Substitutions in a nanobody modelled against Vibrio coralliirubri TraW

The nanobody covered a surface of the conjugative transfer protein TraW where a helix and neighboring loops meet several strands, mixing aromatic, aliphatic and charged side chains. All structures and effects were obtained by computation, and none was measured experimentally.

Target sequence: MLVFFDARDARQRRFASEYQNAKPIKWVLTGGSPNQMATLLKARMYFAQQGFLTEKLNITHVPAIAYQEGTRWRIDEVNVSGLLPLAREP

Starting nanobody: QVQLVESGGGLVQAGGSLRLSCAASGRSISRYTMAWFRQAPGKEREFVAAVGKSGYTLYADSVKGRFTISRDNAKNTVFLQMNSLKPEDTAVYYCAAGRVPPTLRPEENYDYWGQGTQVTVSS

Predicted complex (target, then binder):
Amino acid sequence: MLVFFDARDARQRRFASEYQNAKPIKWVLTGGSPNQMATLLKARMYFAQQGFLTEKLNITHVPAIAYQEGTRWRIDEVNVSGLLPLAREP
Amino acid sequence: QVQLVESGGGLVQAGGSLRLSCAASGRSISRYTMAWFRQAPGKEREFVAAVGKSGYTLYADSVKGRFTISRDNAKNTVFLQMNSLKPEDTAVYYCAAGRVPPTLRPEENYDYWGQGTQVTVSS
């Protein structure tokens, strides 16, 4: 499954650092540094080049979780406003 | 084992508010994703809202802006604040817990379930 987030947003970085899933995650950045996030998540970072992928999937807010449900894709746009931001830059 | 007990259901007029509680026992909910589902007569059980371990939330489109899920890990309790209630919100509401669900909406991703509490919204 794909998880889209903006690494420039401290609450989205906290979401990504704490989100766990039984299925493998492909992390897709909509902004921010891939190197720092790859270290933090111990995973490869993919980048949504020029917004093409987010436009094609009609993703309007991030973080977004994209996964296959039966024969279709479902997009869950989660709210992180209640999360504490990361206190310091990693 | 986690045991979940819902409370706070009842009869309320359309436009009113109601607050559901889900008391957990057996284990701390701090390591669980918590969710509310509902089932109206003759319908499949549907996702209402979820709150992750860190506090991120997801809502069904039909309840966005009206319902608020929250958790209090110190009290081992999950809440659903329901505002601007509609007759369409009438259902049995279930609390659910999942340790590491693959995704938040499917009910099969939740391991523990409460018995449900009835919410009835009159016009």

Numbering runs sequentially along each chain, without antibody conventions. All substitutions were in the binder, and each variant was compared with the parent sequence, the best design up to that point.

The first variant combined p.Ser54Gly in CDR2 with p.Pro101Val, p.Thr103Tyr and p.Pro106Arg in CDR3. Ser54 had hydrogen-bonded to target Glu18 and touched Leu83, Thr103 had rested on target Tyr67, and the prolines had made little contact. The set was computed to be favorable and became the parent sequence. Tyr103 reached target Met1 as well as Tyr67, while the other new residues only grazed TraW. The larger ring may have offset the lost hydrogen bond, although no substitution was isolated.

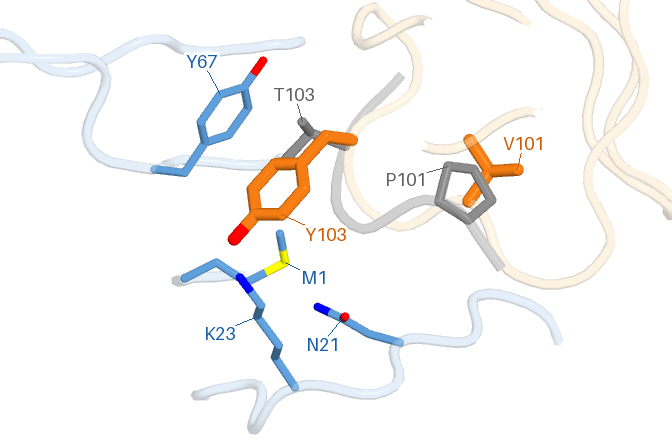
Binder p.Thr103Tyr and p.Pro101Val near target Met1, Asn21, Lys23 and Tyr67, with old side chains gray, new ones orange and target residues blue. Throughout, dashed lines are the polar contacts of just the one model drawn; a bond that most other predictions lack is treated as absent in the text.

Next came p.Thr57Ile and p.Asn109Ser. Thr57 had formed a backbone-to-backbone hydrogen bond with target Asn79, and Asn109 had lacked stable contact. Computation found the pair favorable, and both were kept. Ile57 preserved the bond and Ser109 made no lasting contact, leaving the gain unexplained.

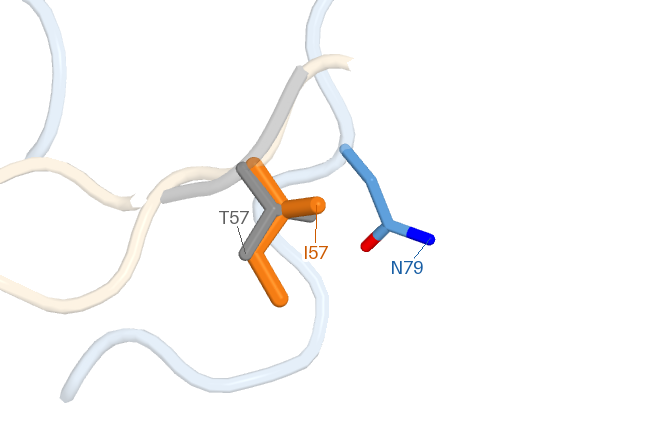
Binder p.Thr57Ile beside target Asn79.

The substitutions p.Tyr56Gln and p.Arg105Leu replaced a ring lying against target Phe15 and Leu83 and an arginine salt-bridged to target Asp76, close to Arg74. They were computed to be strongly unfavorable. No reliable binding mode emerged, perhaps because aromatic packing and charge pairing were removed together.

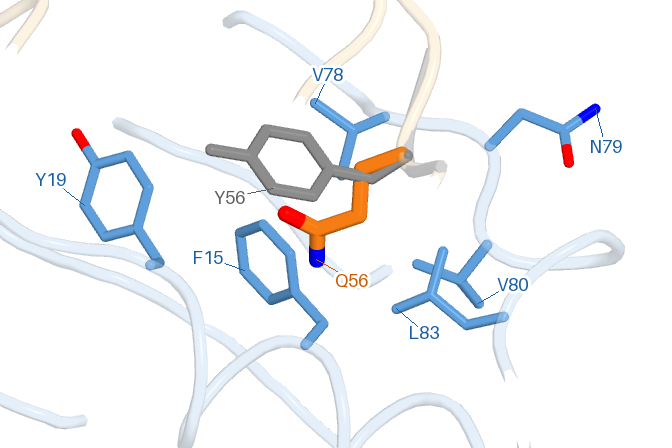
Binder p.Tyr56Gln, superimposed on the parent pose, near target Phe15, Tyr19 and Leu83.

In the variant with p.Lys53Pro and p.Arg99Lys, only Lys53 had previously engaged TraW, hydrogen-bonding to its Gln20. The computed effect was neutral, and the parent sequence stayed. Neither new residue held a contact, suggesting that the bond was dispensable.

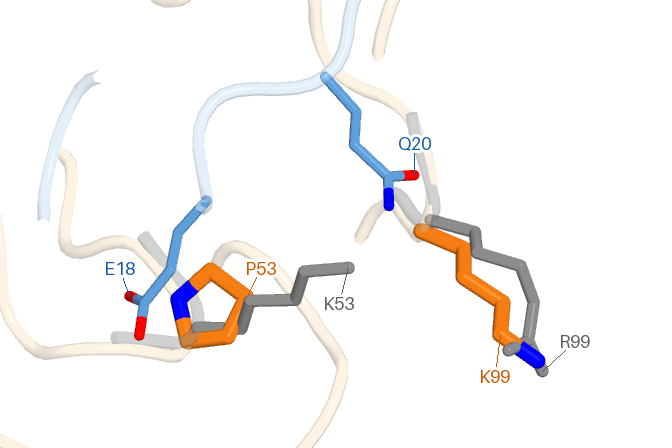
Binder p.Lys53Pro and p.Arg99Lys with target Glu18 and Gln20.

Another variant joined p.Leu58Lys, p.Pro102Glu and p.Arg105Tyr. Leu58 and Arg105 had both touched target Asp76, while Pro102 had lain against target Asn21 with its backbone bonded to Tyr19. This combination was computed to be highly unfavorable, and its placement was uncertain. Losing the salt bridge and putting charges at nonpolar positions could both have contributed.

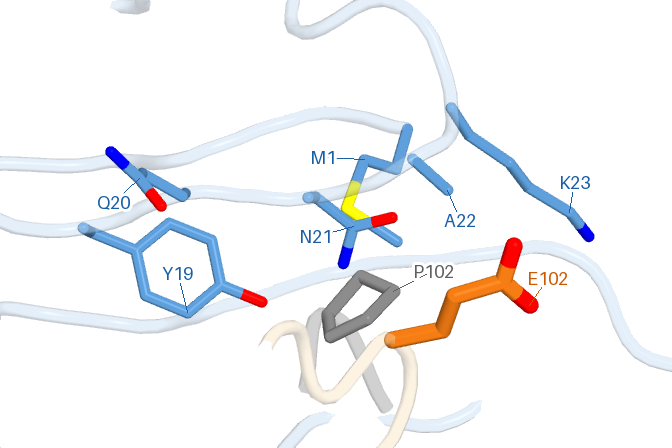
Binder p.Pro102Glu near target Tyr19, Gln20 and Asn21.

With p.Gly54Asn and p.Tyr56Glu, the changes fell on a glycine skimming target Glu18, Gly82 and Leu83 and on the ring next to target Phe15. The result was computed to be unfavorable. The nanobody adopted a different pose, with both new residues hydrogen-bonded to target Gln49 and Glu56 against target Phe52. The original hydrophobic patch probably suited a carboxylate poorly.

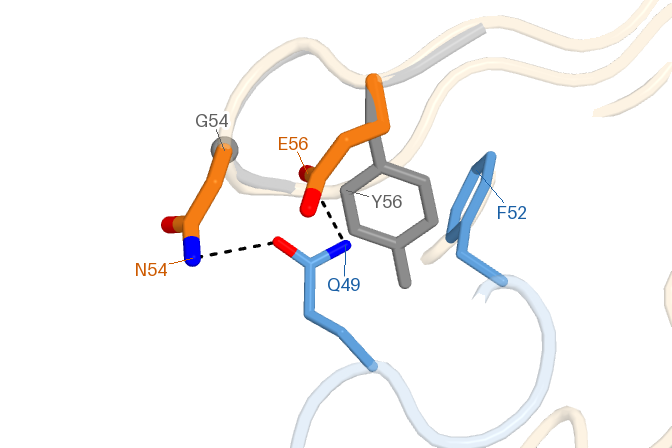
Binder p.Tyr56Glu and p.Gly54Asn near target Gln49 and Phe52, with the parent overlaid on the new pose.

The substitutions p.Gly54Met, p.Ile57Leu and p.Val100Thr altered the same glycine, the residue paired with target Asn79, and a valine resting on target Asn21. Together they were computed to be unfavorable. Met54 lay against target Glu18, Leu57 kept the backbone bond, and Thr100 touched target Asn21 and Ala22. These contacts did not account for the decline.

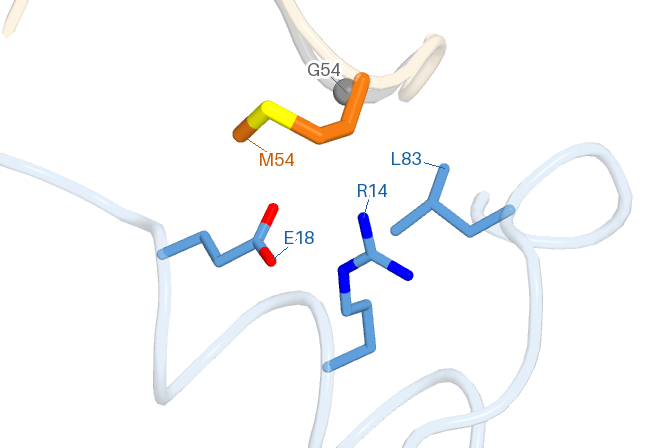
Binder p.Gly54Met near target Arg14, Glu18 and Leu83.

Within CDR2, p.Tyr56Lys and p.Leu58Thr replaced the side chains against target Phe15 and Leu83 and against Asp76, respectively. A strongly unfavorable effect was computed, with no dependable pose. Lysine presumably substituted poorly for a ring among nonpolar neighbors, though Thr58 may have shared responsibility.

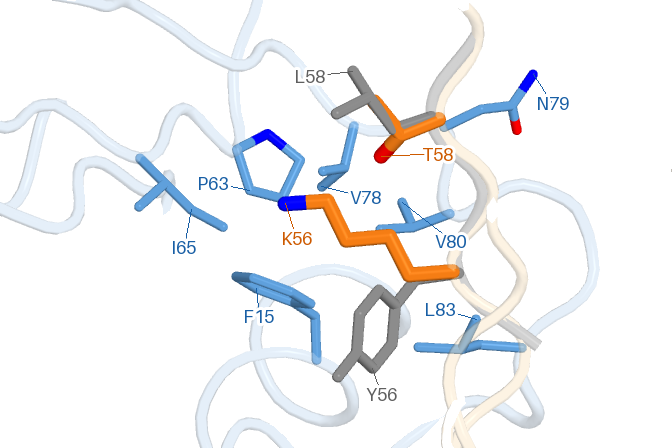
Binder p.Tyr56Lys and p.Leu58Thr, superimposed on the parent pose, near target Phe15, Val78 and Leu83.

A broader variant carried p.Lys53Arg, p.Tyr56Phe, p.Arg99Glu and p.Tyr103Leu. Lys53 had bonded to target Gln20, Tyr56 had covered Phe15 and Leu83, Tyr103 had spanned Met1 and Tyr67, and Arg99 had held no contact. It was computed to be markedly unfavorable. Arg53 bonded to the backbone of target Glu18, Phe56 added target Tyr19 and Val78, Glu99 remained free, and Leu103 lost target Met1. Reduced packing at 103 or the charge reversal may have mattered, but retaining a ring at 56 was not enough.

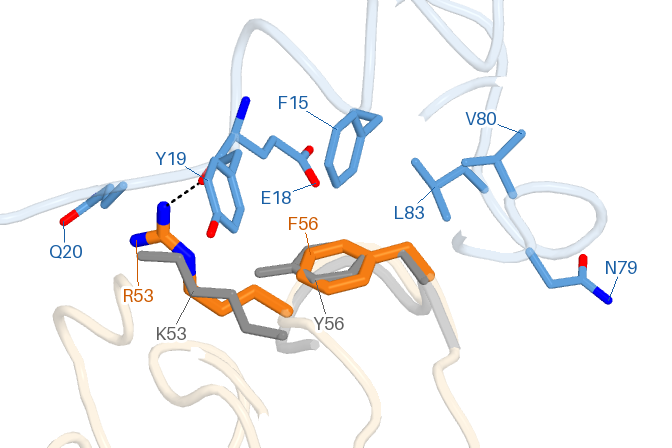
Binder p.Tyr56Phe and p.Lys53Arg near target Phe15, Glu18, Tyr19 and Gln20.

The set p.Gly54Asp, p.Leu58Asn, p.Tyr103Ser and p.Leu104Phe affected light contacts with target Glu18 (Gly54) and Ile65 and Val78 (Leu104), and firmer ones with Asp76 (Leu58) and Met1 and Tyr67 (Tyr103). Computed as very unfavorable, it yielded no trustworthy arrangement. Placing an acid near target Glu18 and removing the ring at 103 were plausible causes.

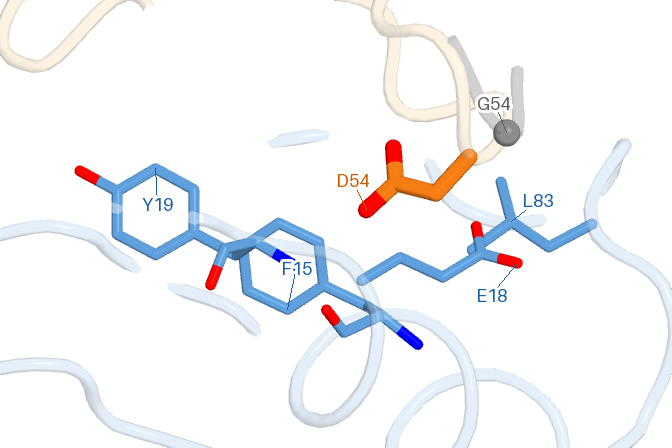
Binder p.Gly54Asp, superimposed on the parent pose, near target Glu18 and Leu83.

Aromatic residues entered through p.Ile57Phe and p.Arg105Trp, at the backbone link to target Asn79 and the salt bridge to target Asp76. The pair was computed to be strongly unfavorable. Phe57 kept the link and leaned on Asn79, Trp105 lay against target Tyr67 and Arg74, and binder Pro102 stopped packing against target Asn21. The new packing apparently could not replace the salt bridge.

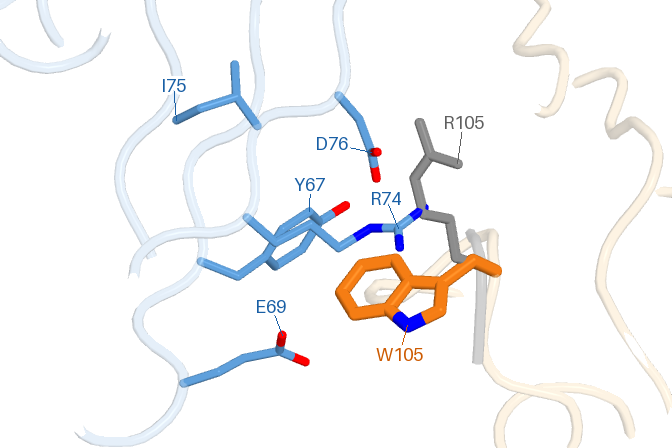
Binder p.Arg105Trp near target Tyr67, Arg74 and Asp76.

In p.Lys53Ser, p.Tyr56Ile and p.Val100Ile, the outgoing residues had contacted target Gln20, Phe15 and Leu83, and Asn21, respectively. The computed outcome was highly unfavorable, and the complex could not be modelled with confidence. Hydrophobicity alone may have been insufficient at 56, as branched isoleucine lacks a flat face.

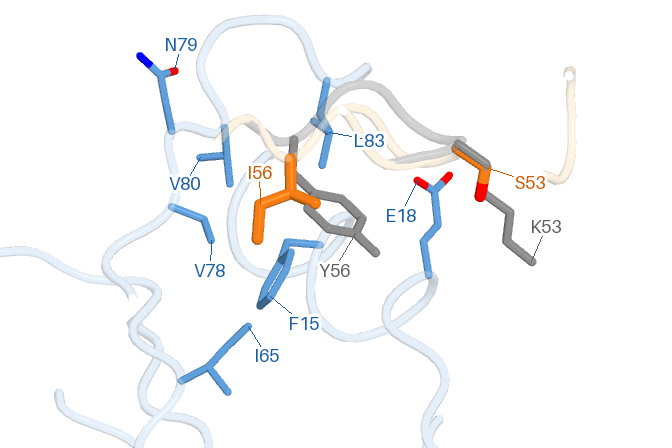
Binder p.Tyr56Ile and p.Lys53Ser, superimposed on the parent pose, near target Phe15, Glu18 and Leu83.

The substitution p.Lys53Pro returned with p.Glu107Pro and p.Asp111Gln, replacing the lysine bonded to target Gln20 and acidic residues that had lacked stable contacts. This variant was computed to be favorable and became the parent sequence. Pro53 brushed target Glu18, which gained a salt bridge from binder Arg31 in CDR1 and packing from binder Tyr56. Pro107 and Gln111 stayed unengaged. Because Pro53 had appeared in a neutral variant, the CDR3 changes may have helped indirectly, through loop shape or reduced negative charge.

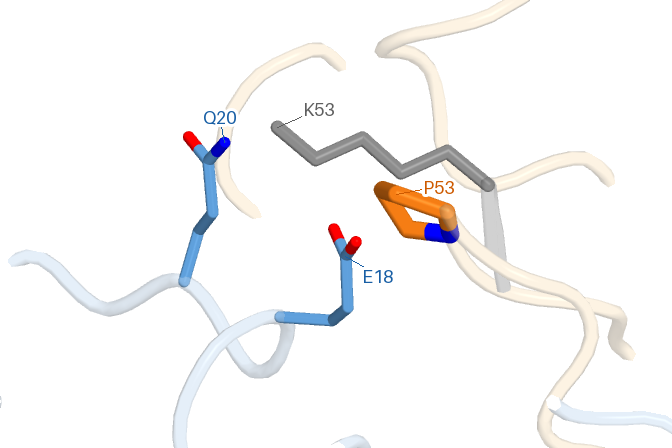
Binder p.Lys53Pro near target Glu18 and Gln20.

Against this parent, p.Tyr56Asn and p.Tyr103Arg exchanged the rings covering target Phe15, Glu18, Tyr19 and Leu83 and target Met1, Lys23 and Tyr67. They were computed to be severely unfavorable, leaving no well-defined pose. Both aromatic surfaces were gone, and Arg103 might have been repelled by target Lys23.

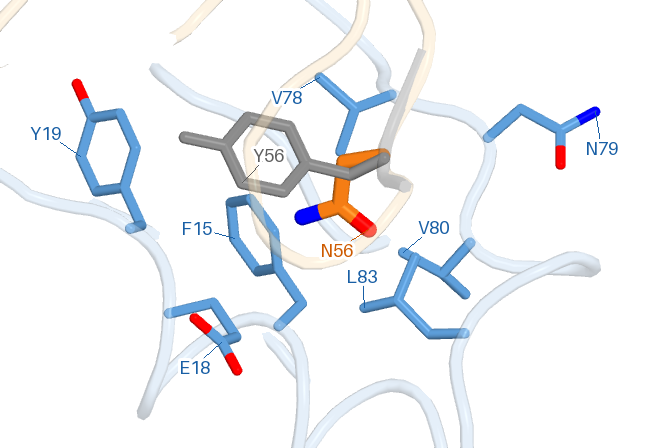
Binder p.Tyr56Asn, superimposed on the parent pose, near target Phe15, Glu18, Tyr19 and Leu83.

A further variant comprised p.Arg31Lys, p.Pro53His, p.Ile57Trp and p.Pro102Ile. Arg31 and Pro53 had met target Glu18, Ile57 had paired with Asn79, and Pro102 had engaged Tyr19 and Asn21. A large unfavorable effect was computed. Trp57 added a hydrogen bond to target Asn79, Ile102 gained target Met1 and Ala22, and His53 still grazed Glu18. However, Lys31 formed no salt bridge, binder Val100 left target Asn21, and binder Tyr56 traded target Glu18 and Tyr19 for Val78 and Val80. Those losses probably outweighed the additions.

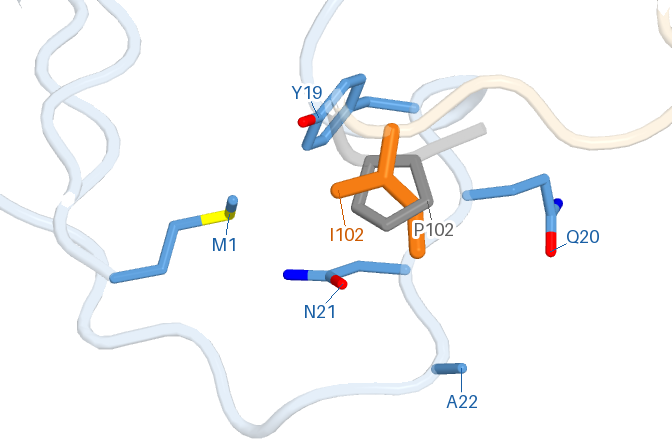
Binder p.Pro102Ile near target Met1, Tyr19, Asn21 and Ala22.

The pair p.Gly54Tyr and p.Val100Ile enlarged the residues beside target Glu18 and Asn21. It was computed to be strongly unfavorable. Tyr54 rested on Glu18 and Ile100 retained Asn21, but binder Arg31 lost its salt bridge and binder Tyr56 lost target Tyr19. Bulk at 54 may have disturbed these neighbors.

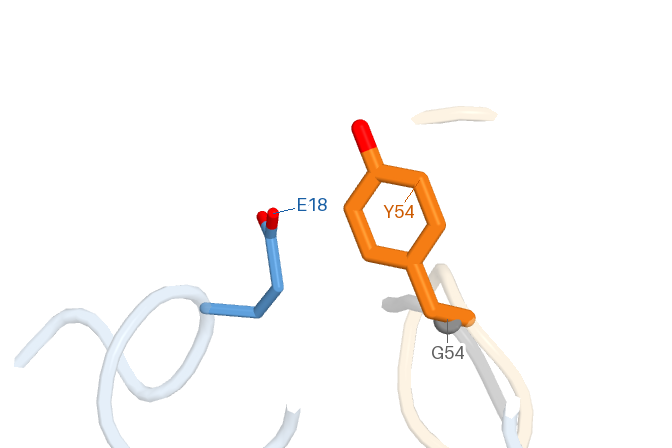
Binder p.Gly54Tyr beside target Glu18.

The best design, computed to be far more favorable than the start and modelled with a confident interface, carried p.Lys53Pro, p.Ser54Gly, p.Thr57Ile, p.Pro101Val, p.Thr103Tyr, p.Pro106Arg, p.Glu107Pro, p.Asn109Ser and p.Asp111Gln.

Final nanobody: QVQLVESGGGLVQAGGSLRLSCAASGRSISRYTMAWFRQAPGKEREFVAAVGPGGYILYADSVKGRFTISRDNAKNTVFLQMNSLKPEDTAVYYCAAGRVVPYLRRPESYQYWGQGTQVTVSS

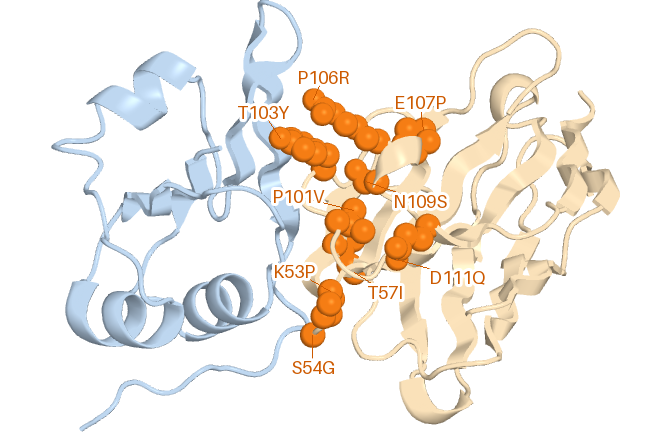
The final complex, with TraW pale blue, the nanobody pale orange and side chains differing from the start as orange spheres.

Overall, the predictions favored tyrosine at binder position 56, over target Phe15, Glu18, Tyr19 and Leu83, and at 103, over target Met1, Lys23 and Tyr67. They favored arginines at 31, 105 and 106, which in the final model formed salt bridges with target Glu18, Asp76 and Glu69, respectively. Binder Ile57 and Pro102 supplied backbone bonds to target Asn79 and Tyr19, while Leu58 and Val100 packed against target Asp76 and Asn21. Although substitutions were never tested singly, the predictions argued against replacing either tyrosine, removing Arg105, enlarging Gly54, or adding bulk for extra contacts at the expense of existing salt bridges.